The target is a flavodoxin domain protein from Megasphaera.

Target sequence: MKSIVLYSSFTGRTKAVAEAVASGLPQGTPCVSVEHIPDDIDSYDCVFFGCWVHDGVADEGSQQVLGKLHNKHIAVFATMAEDPFSDEASKSLHNAIEILPPGSRVDGTYITIVQSKEHFMDMITETPHDMDLSGARLFAENTFSRILAA

Starting binder, a minibinder: MEIFKNPDDSDEVTKEEILEYVGGDEEYKRFLYRELNSSSYLEDGEFVYDYDNVVAAVEKYLQ

Modelled complex:
Amino acid sequence: MKSIVLYSSFTGRTKAVAEAVASGLPQGTPCVSVEHIPDDIDSYDCVFFGCWVHDGVADEGSQQVLGKLHNKHIAVFATMAEDPFSDEASKSLHNAIEILPPGSRVDGTYITIVQSKEHFMDMITETPHDMDLSGARLFAENTFSRILAA
Amino acid sequence: MEIFKNPDDSDEVTKEEILEYVGGDEEYKRFLYRELNSSSYLEDGEFVYDYDNVVAAVEKYLQ
């Protein structure tokens, strides 16, 4: 099974999460920015797509790429500056996924906070880290296993 | 505490079923979203979770 991690990253924070996602996938899995999508993107069995979400929507570059992905297996992970465990976060992730053309299976989803405002650090006092990279790796492992079982 | 799904007939739980179970308890809801965050997927346009993962998350909340 051939996998790739694609990310759209404005501040580099989604890239860090994308690298953690790639670390949960087979060694040598490409992890590339949407600015460098390979010409053979349609040959991949699975695309893990990472984007920044703000005000209920994915960034504009992410929306353009999501609307063109036709791969059989898709996994979507998002980063945001707000509480990722809220209804608003869940809706933002869903909105990004709804951009995908029909026909793909969404075999995994994940969302994590990225540190961008001081007051959100107080909301995640158990973890002094900006992002939940261990959760991102686990998401990749769980999703890959689900795809193999399909 | 059980969800509405029969464990013998289905191994998937929808987000809507979780929301019905938490009954508007925001702290409980946030806890379950956090525990299930790495194991969620979509089916028929809805977020879904493996039943065993949901049970484990509920048991952890209740101690």

All structures and binding outcomes here are computed predictions, and none comes from an experiment.

The first variant, Arg30→Leu/Arg34→Asp/Phe47→Leu, loses heavily to the starting design on predicted affinity. Originally, both helix arginines rest against the target's Phe85, and Arg30 forms a salt bridge with its Asp83. Phe47, on a binder strand, lies against the target's Leu93, His94 and Thr109. The variant has no reliable pose, so the damage could come from the lost positive charges, the lost ring or both.

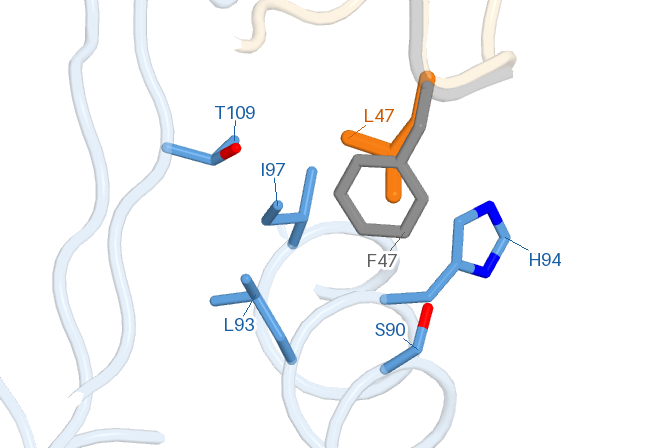
Phe47→Leu laid onto the earlier pose, with the old side chain gray, the new one orange and target residues, including Leu93, His94 and Thr109, blue. These views use one predicted model apiece and draw its polar contacts as dashes; only those that persist from model to model count as bonds in the text.

With Arg34→His alone, predicted binding weakens. Histidine still touches the target's Phe85, so the contacts leave the drop unexplained. Arginine's length or charge may suit this spot better.

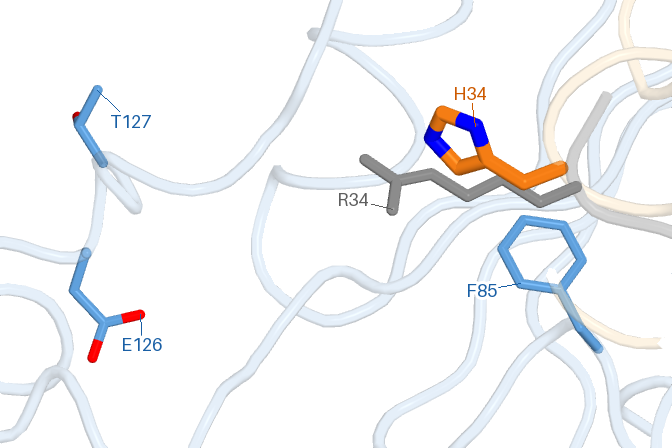
Arg34→His with the target's Phe85, Glu126 and Thr127.

In the modelled complex, Arg30→Thr binds far less favorably than the starting design. The short threonine gives up both the salt bridge to the target's Asp83 and the contact with Phe85, and the binder's neighboring Lys29 loses its salt bridge to Asp87. This acidic patch appears to need long, positive side chains reaching out from the helix.

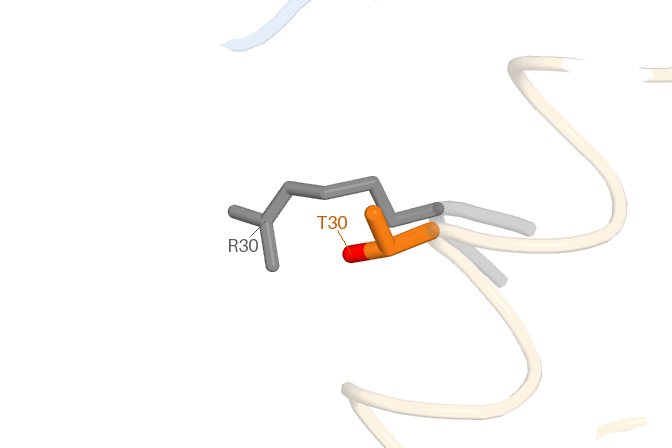
Arg30→Thr with the old binder laid onto the new pose and no target residue close enough to draw.

In the Lys15→Asn/Ser38→Gly/Phe47→Thr variant, predicted recognition of the target is much poorer. Lys15 had donated a hydrogen bond to the target's Ser90. Ser38, in a binder loop, had nestled against Leu138 and Phe139 while bonding to Gly135 and Asn142. These side chains shrink along with Phe47, and with no dependable pose, the blame cannot be divided.

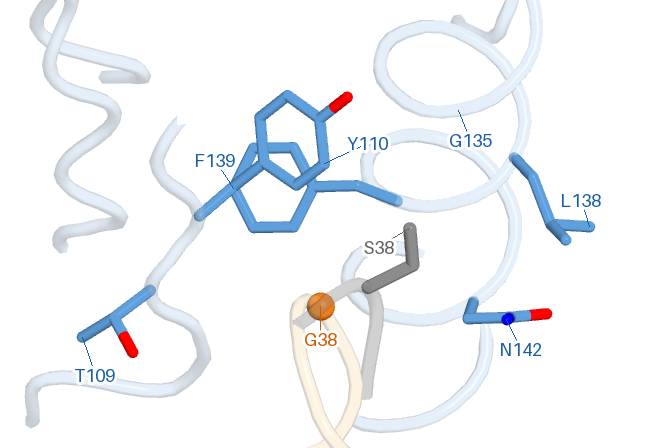
Ser38→Gly among target residues including Gly135, Leu138, Phe139 and Asn142.

Asn37→His is predicted to destabilize the complex severely. The asparagine fits against the target's Phe85, Tyr110 and Ile111 and hydrogen-bonds to the Ile111 backbone. No convincing pose emerges with histidine, whose bulkier ring probably cannot reproduce the small amide's bond in that space.

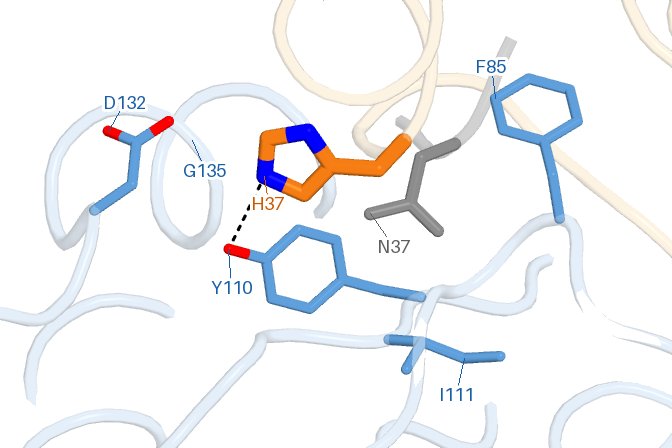
Asn37→His with target residues including Phe85, Tyr110 and Ile111.

Met1→Gln beats the starting design on predicted affinity. Neither residue makes lasting contact with the target from this end of the chain, so the interface offers no explanation. Gln1 is carried forward as part of the best design so far.

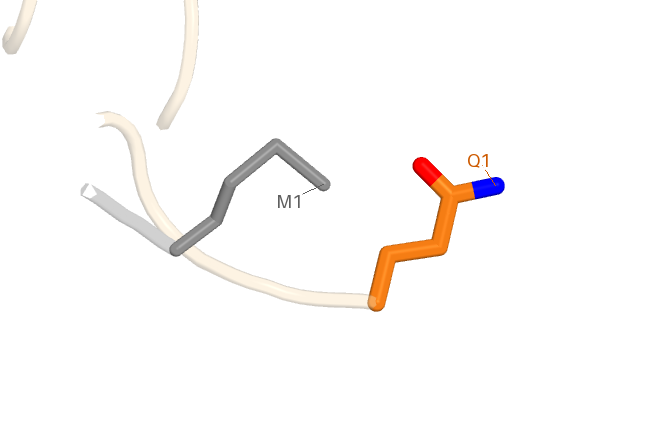
Met1→Gln with the old binder laid onto the new pose and no target residue within drawing range.

With Ser38→Thr, predicted binding holds about steady. Threonine drops the hydrogen bond to the target's Gly135 backbone but packs against that residue and Tyr110, keeping the contacts with Leu138, Phe139 and Asn142. The extra packing may offset the lost bond. Serine stays.

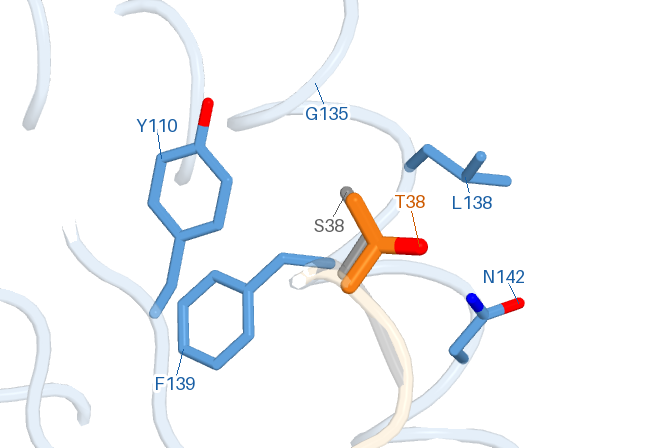
Ser38→Thr beside the target's Tyr110, Gly135, Leu138, Phe139 and Asn142.

The Ser38→Asn variant is predicted to bind less favorably than the best design so far. Like threonine, asparagine reaches the target's Tyr110 and keeps Leu138, Phe139 and Asn142, but it loses touch with Gly135 entirely. A small hydroxyl side chain seems to fit this niche better than an amide.

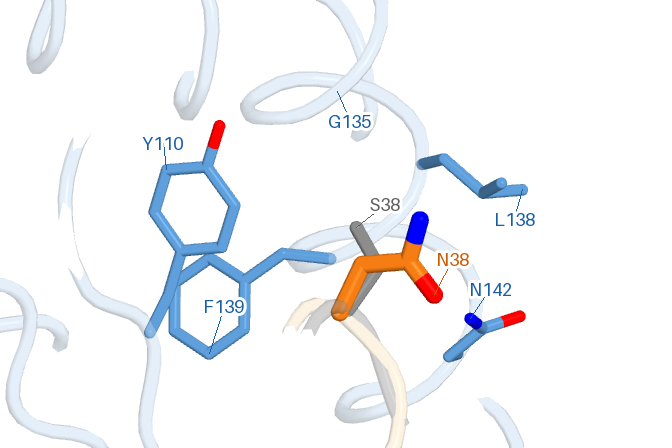
Ser38→Asn with the target's Tyr110, Gly135, Leu138, Phe139 and Asn142.

For Lys29→His/Arg34→Lys/Phe47→Tyr, modelled recognition is far poorer. His29 loses the salt bridge to the target's Asp87, while Lys34 still meets Phe85. Tyr47 bonds to the backbone of the target's Ser90 and His94 but no longer packs against Leu93 or His94. Elsewhere, the binder's Tyr33 loses its hydrogen bond to Asp87, and its Asp50 loses a salt bridge to Arg146. The new bonds apparently cannot make up for these scattered losses.

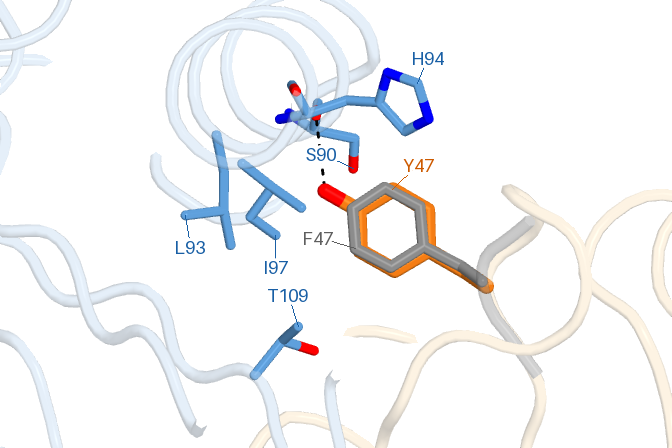
Phe47→Tyr among the target's Ser90, Leu93, His94, Ile97 and Thr109.

Lys29→His/Asn37→His/Leu42→Val strongly destabilizes the predicted complex, leaving no trustworthy pose. Leu42, on a binder strand, normally packs against the target's Ile97 and Val106 and pairs backbone to backbone with Val106. Since His37 was so damaging alone, this result says little about valine.

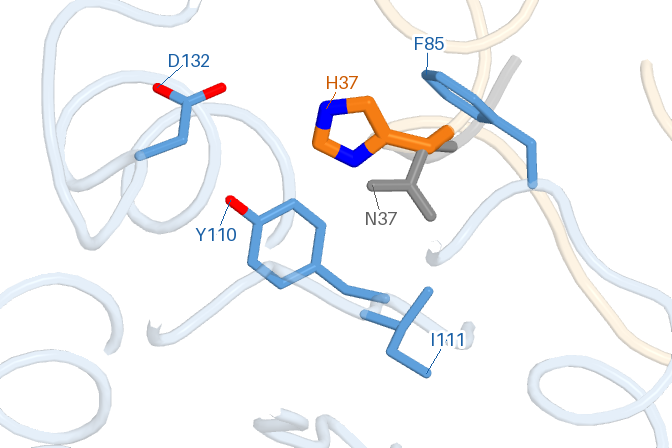
Asn37→His with the target's Phe85, Tyr110, Ile111 and Asp132.

Lys15→Arg/Arg34→Glu/Ser40→Ala falls far behind the best design so far on predicted affinity. Arg15 keeps the bond to the target's Ser90, and Glu34 still touches Phe85 despite its reversed charge. Ala40 retains the backbone pairing with the target's Thr109 but lacks the hydroxyl that bonded to it as well. The binder's Ser39 gains a bond to Asn142, while its Tyr33, Leu42 and Asp50 lose their links to Asp87, Ile97 and Arg146, respectively. The missing hydroxyl and the charge reversal are both plausible causes.

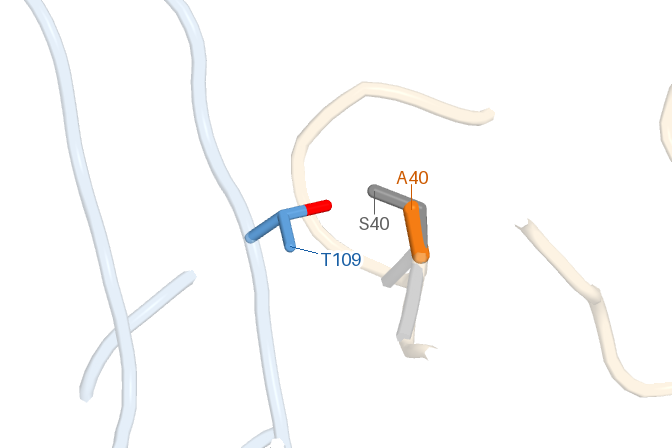
Ser40→Ala next to the target's Thr109.

With Arg34→Gln/Asn37→His/Leu42→Glu, predicted binding weakens drastically, and the binder finds no reliable placement. Glutamate is a doubtful partner for the target's hydrophobic Ile97 and Val106, and glutamine removes a charge beside Phe85, but His37 could account for the result by itself.

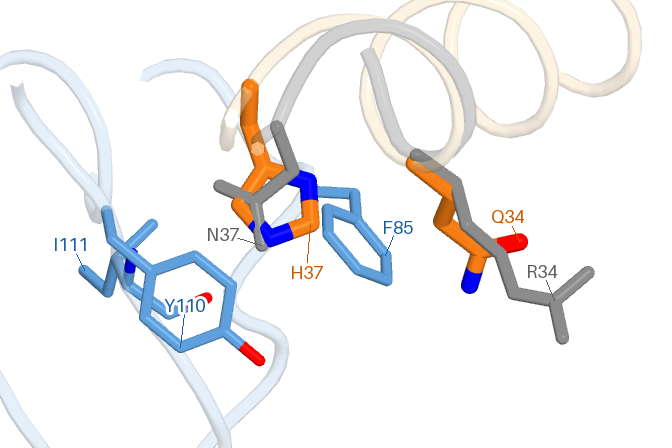
Asn37→His and Arg34→Gln laid onto the earlier pose, near the target's Phe85, Tyr110 and Ile111.

In complex with the target, Ser38→Arg is predicted to bind less favorably than the best design so far. Arginine touches the target's Gly135 and Leu138 and keeps the backbone bond to Asn142, but gives up Phe139 and the hydrogen bond to Gly135. Again, the niche seems better suited to something small.

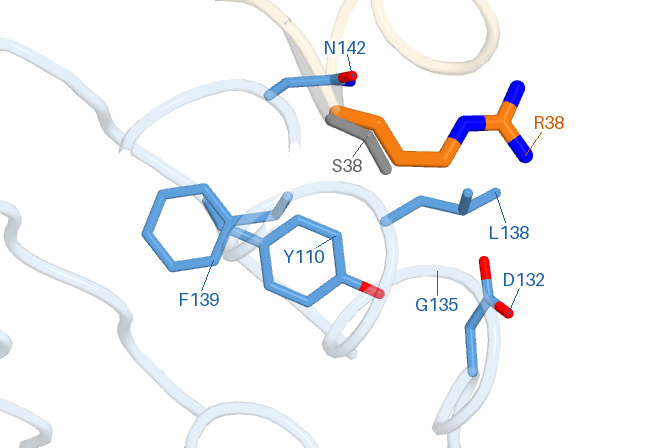
Ser38→Arg among target residues including Gly135, Leu138, Phe139 and Asn142.

In the Lys15→Val variant, predicted recognition is poorer. Valine is short and nonpolar, so it cannot replace lysine's hydrogen bond to the target's Ser90. The binder's Tyr33 also lets go of Asp87. Position 15 probably needs both reach and a hydrogen bond donor.

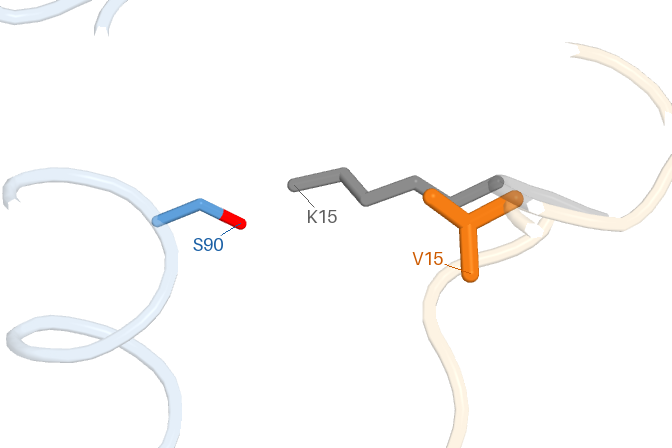
Lys15→Val with the target's Ser90.

Lys15→Tyr/Arg34→Glu/Leu42→Met destabilizes the modelled complex. Tyr15 bonds to the target's Asp87 instead of Ser90, while the binder's Tyr33 loses its own bond to Asp87. Glu34 stays against Phe85, and Met42 preserves leucine's contacts and adds the target's His94. Any benefit from methionine may be masked by the loss of positive charge at positions 15 and 34.

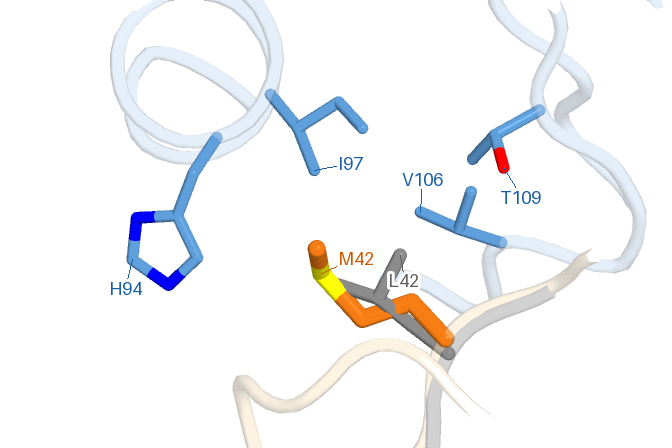
Leu42→Met with the target's His94, Ile97, Val106 and Thr109.

Lys15→Arg/Tyr33→Leu/Leu42→Tyr wins on predicted affinity against the best design so far. Arg15 bonds to and packs against the target's Ser90 and adds a salt bridge to Asp87. Leu33 keeps the contact with Phe85 but gives up tyrosine's bond to Asp87, a loss that Arg15 may cover.

Tyr42 retains leucine's hold on the target's Ile97 and Val106 and extends to His94 and Glu98, packing against and hydrogen-bonding to both. A ring tipped with a hydroxyl plausibly suits this hydrophobic patch with its polar rim. The binder's Phe47 also picks up Ile97, although its Gly45 loses a backbone bond to His94. No mutation can be credited alone, and all three are carried forward.

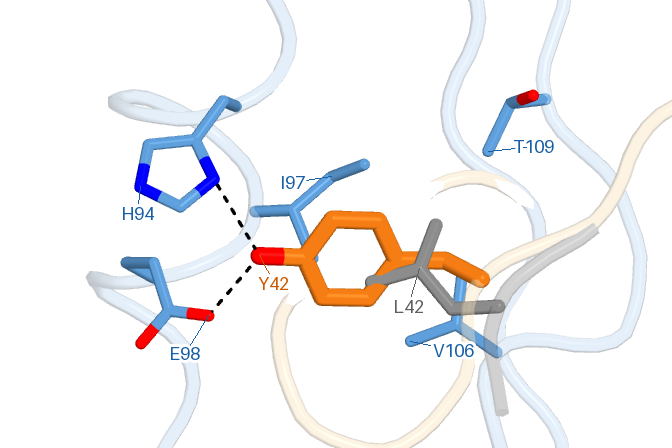
Leu42→Tyr with the target's His94, Ile97, Glu98, Val106 and Thr109.

With Phe31→Leu/Ser38→Thr/Ser39→Leu, predicted binding weakens relative to that new best design. Position 31 makes no lasting target contact either way. Thr38 again trades the Gly135 bond for packing, and adds a side-chain bond to the target's Asn142. Leu39 leans on Asn142 and keeps serine's backbone bond to Arg146. These contacts do not explain the decline. Threonine was neutral earlier, so the leucines are likelier suspects, perhaps acting through the binder's own fold.

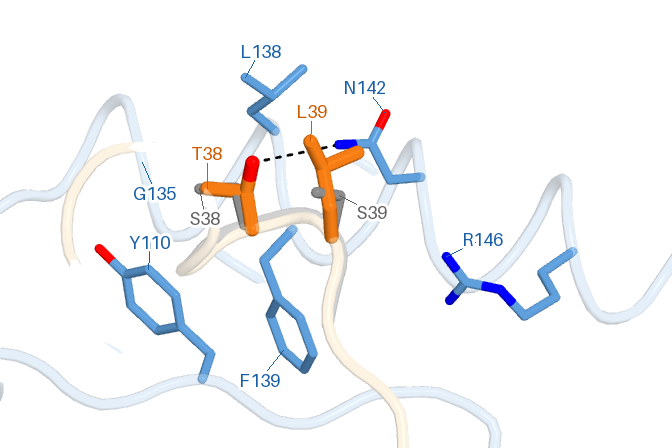
Ser38→Thr and Ser39→Leu with target residues including Gly135, Asn142 and Arg146.

The best design overall carries Met1→Gln/Lys15→Arg/Tyr33→Leu/Leu42→Tyr. It is predicted to bind far better than the starting design, with a confidently modelled interface.

Final sequence: QEIFKNPDDSDEVTREEILEYVGGDEEYKRFLLRELNSSSYYEDGEFVYDYDNVVAAVEKYLQ

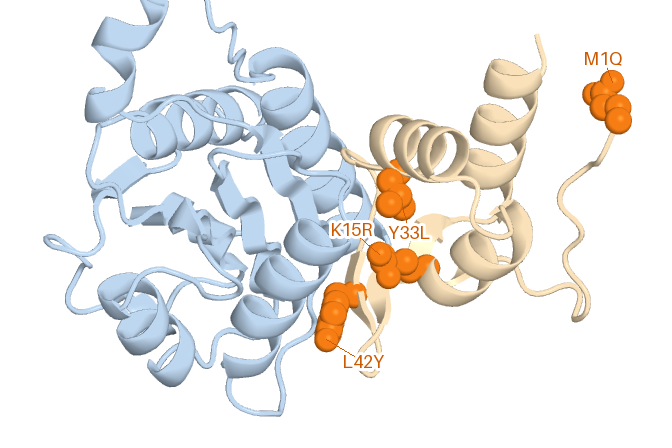
The whole final complex, with the target pale blue, the binder pale orange and side chains that differ from the start as orange spheres.

Against the target's Asp83 and Asp87, the predictions favor long, positive side chains: the binder's Arg15, Lys29 and Arg30. The target's Phe85 is covered by Arg30, Leu33, Arg34 and Asn37, and no replacement for Arg34 appears in an improved design. The binder's Glu26 remains near Asp87, a possible repulsion that is untested.

In the middle of the interface, the predictions favor compact polar residues. The binder's Asn37 bonds to the target's Ile111 backbone, serine or threonine at 38 fits beside Gly135, Leu138 and Phe139, and Ser40 bonds to Thr109. The binder's Ser39, Tyr41 and Asp50 engage the target's Arg146.

Around the target's Leu93, His94, Ile97 and Val106, the favored design uses aromatics: Phe47 for packing, and Tyr42 for packing plus hydrogen bonds to His94 and Glu98. The evidence for these comes from combined mutations. The single mutations argue most clearly against histidine at 37 and a short, uncharged residue at 30, and also against valine at 15, histidine at 34, and asparagine or arginine at 38.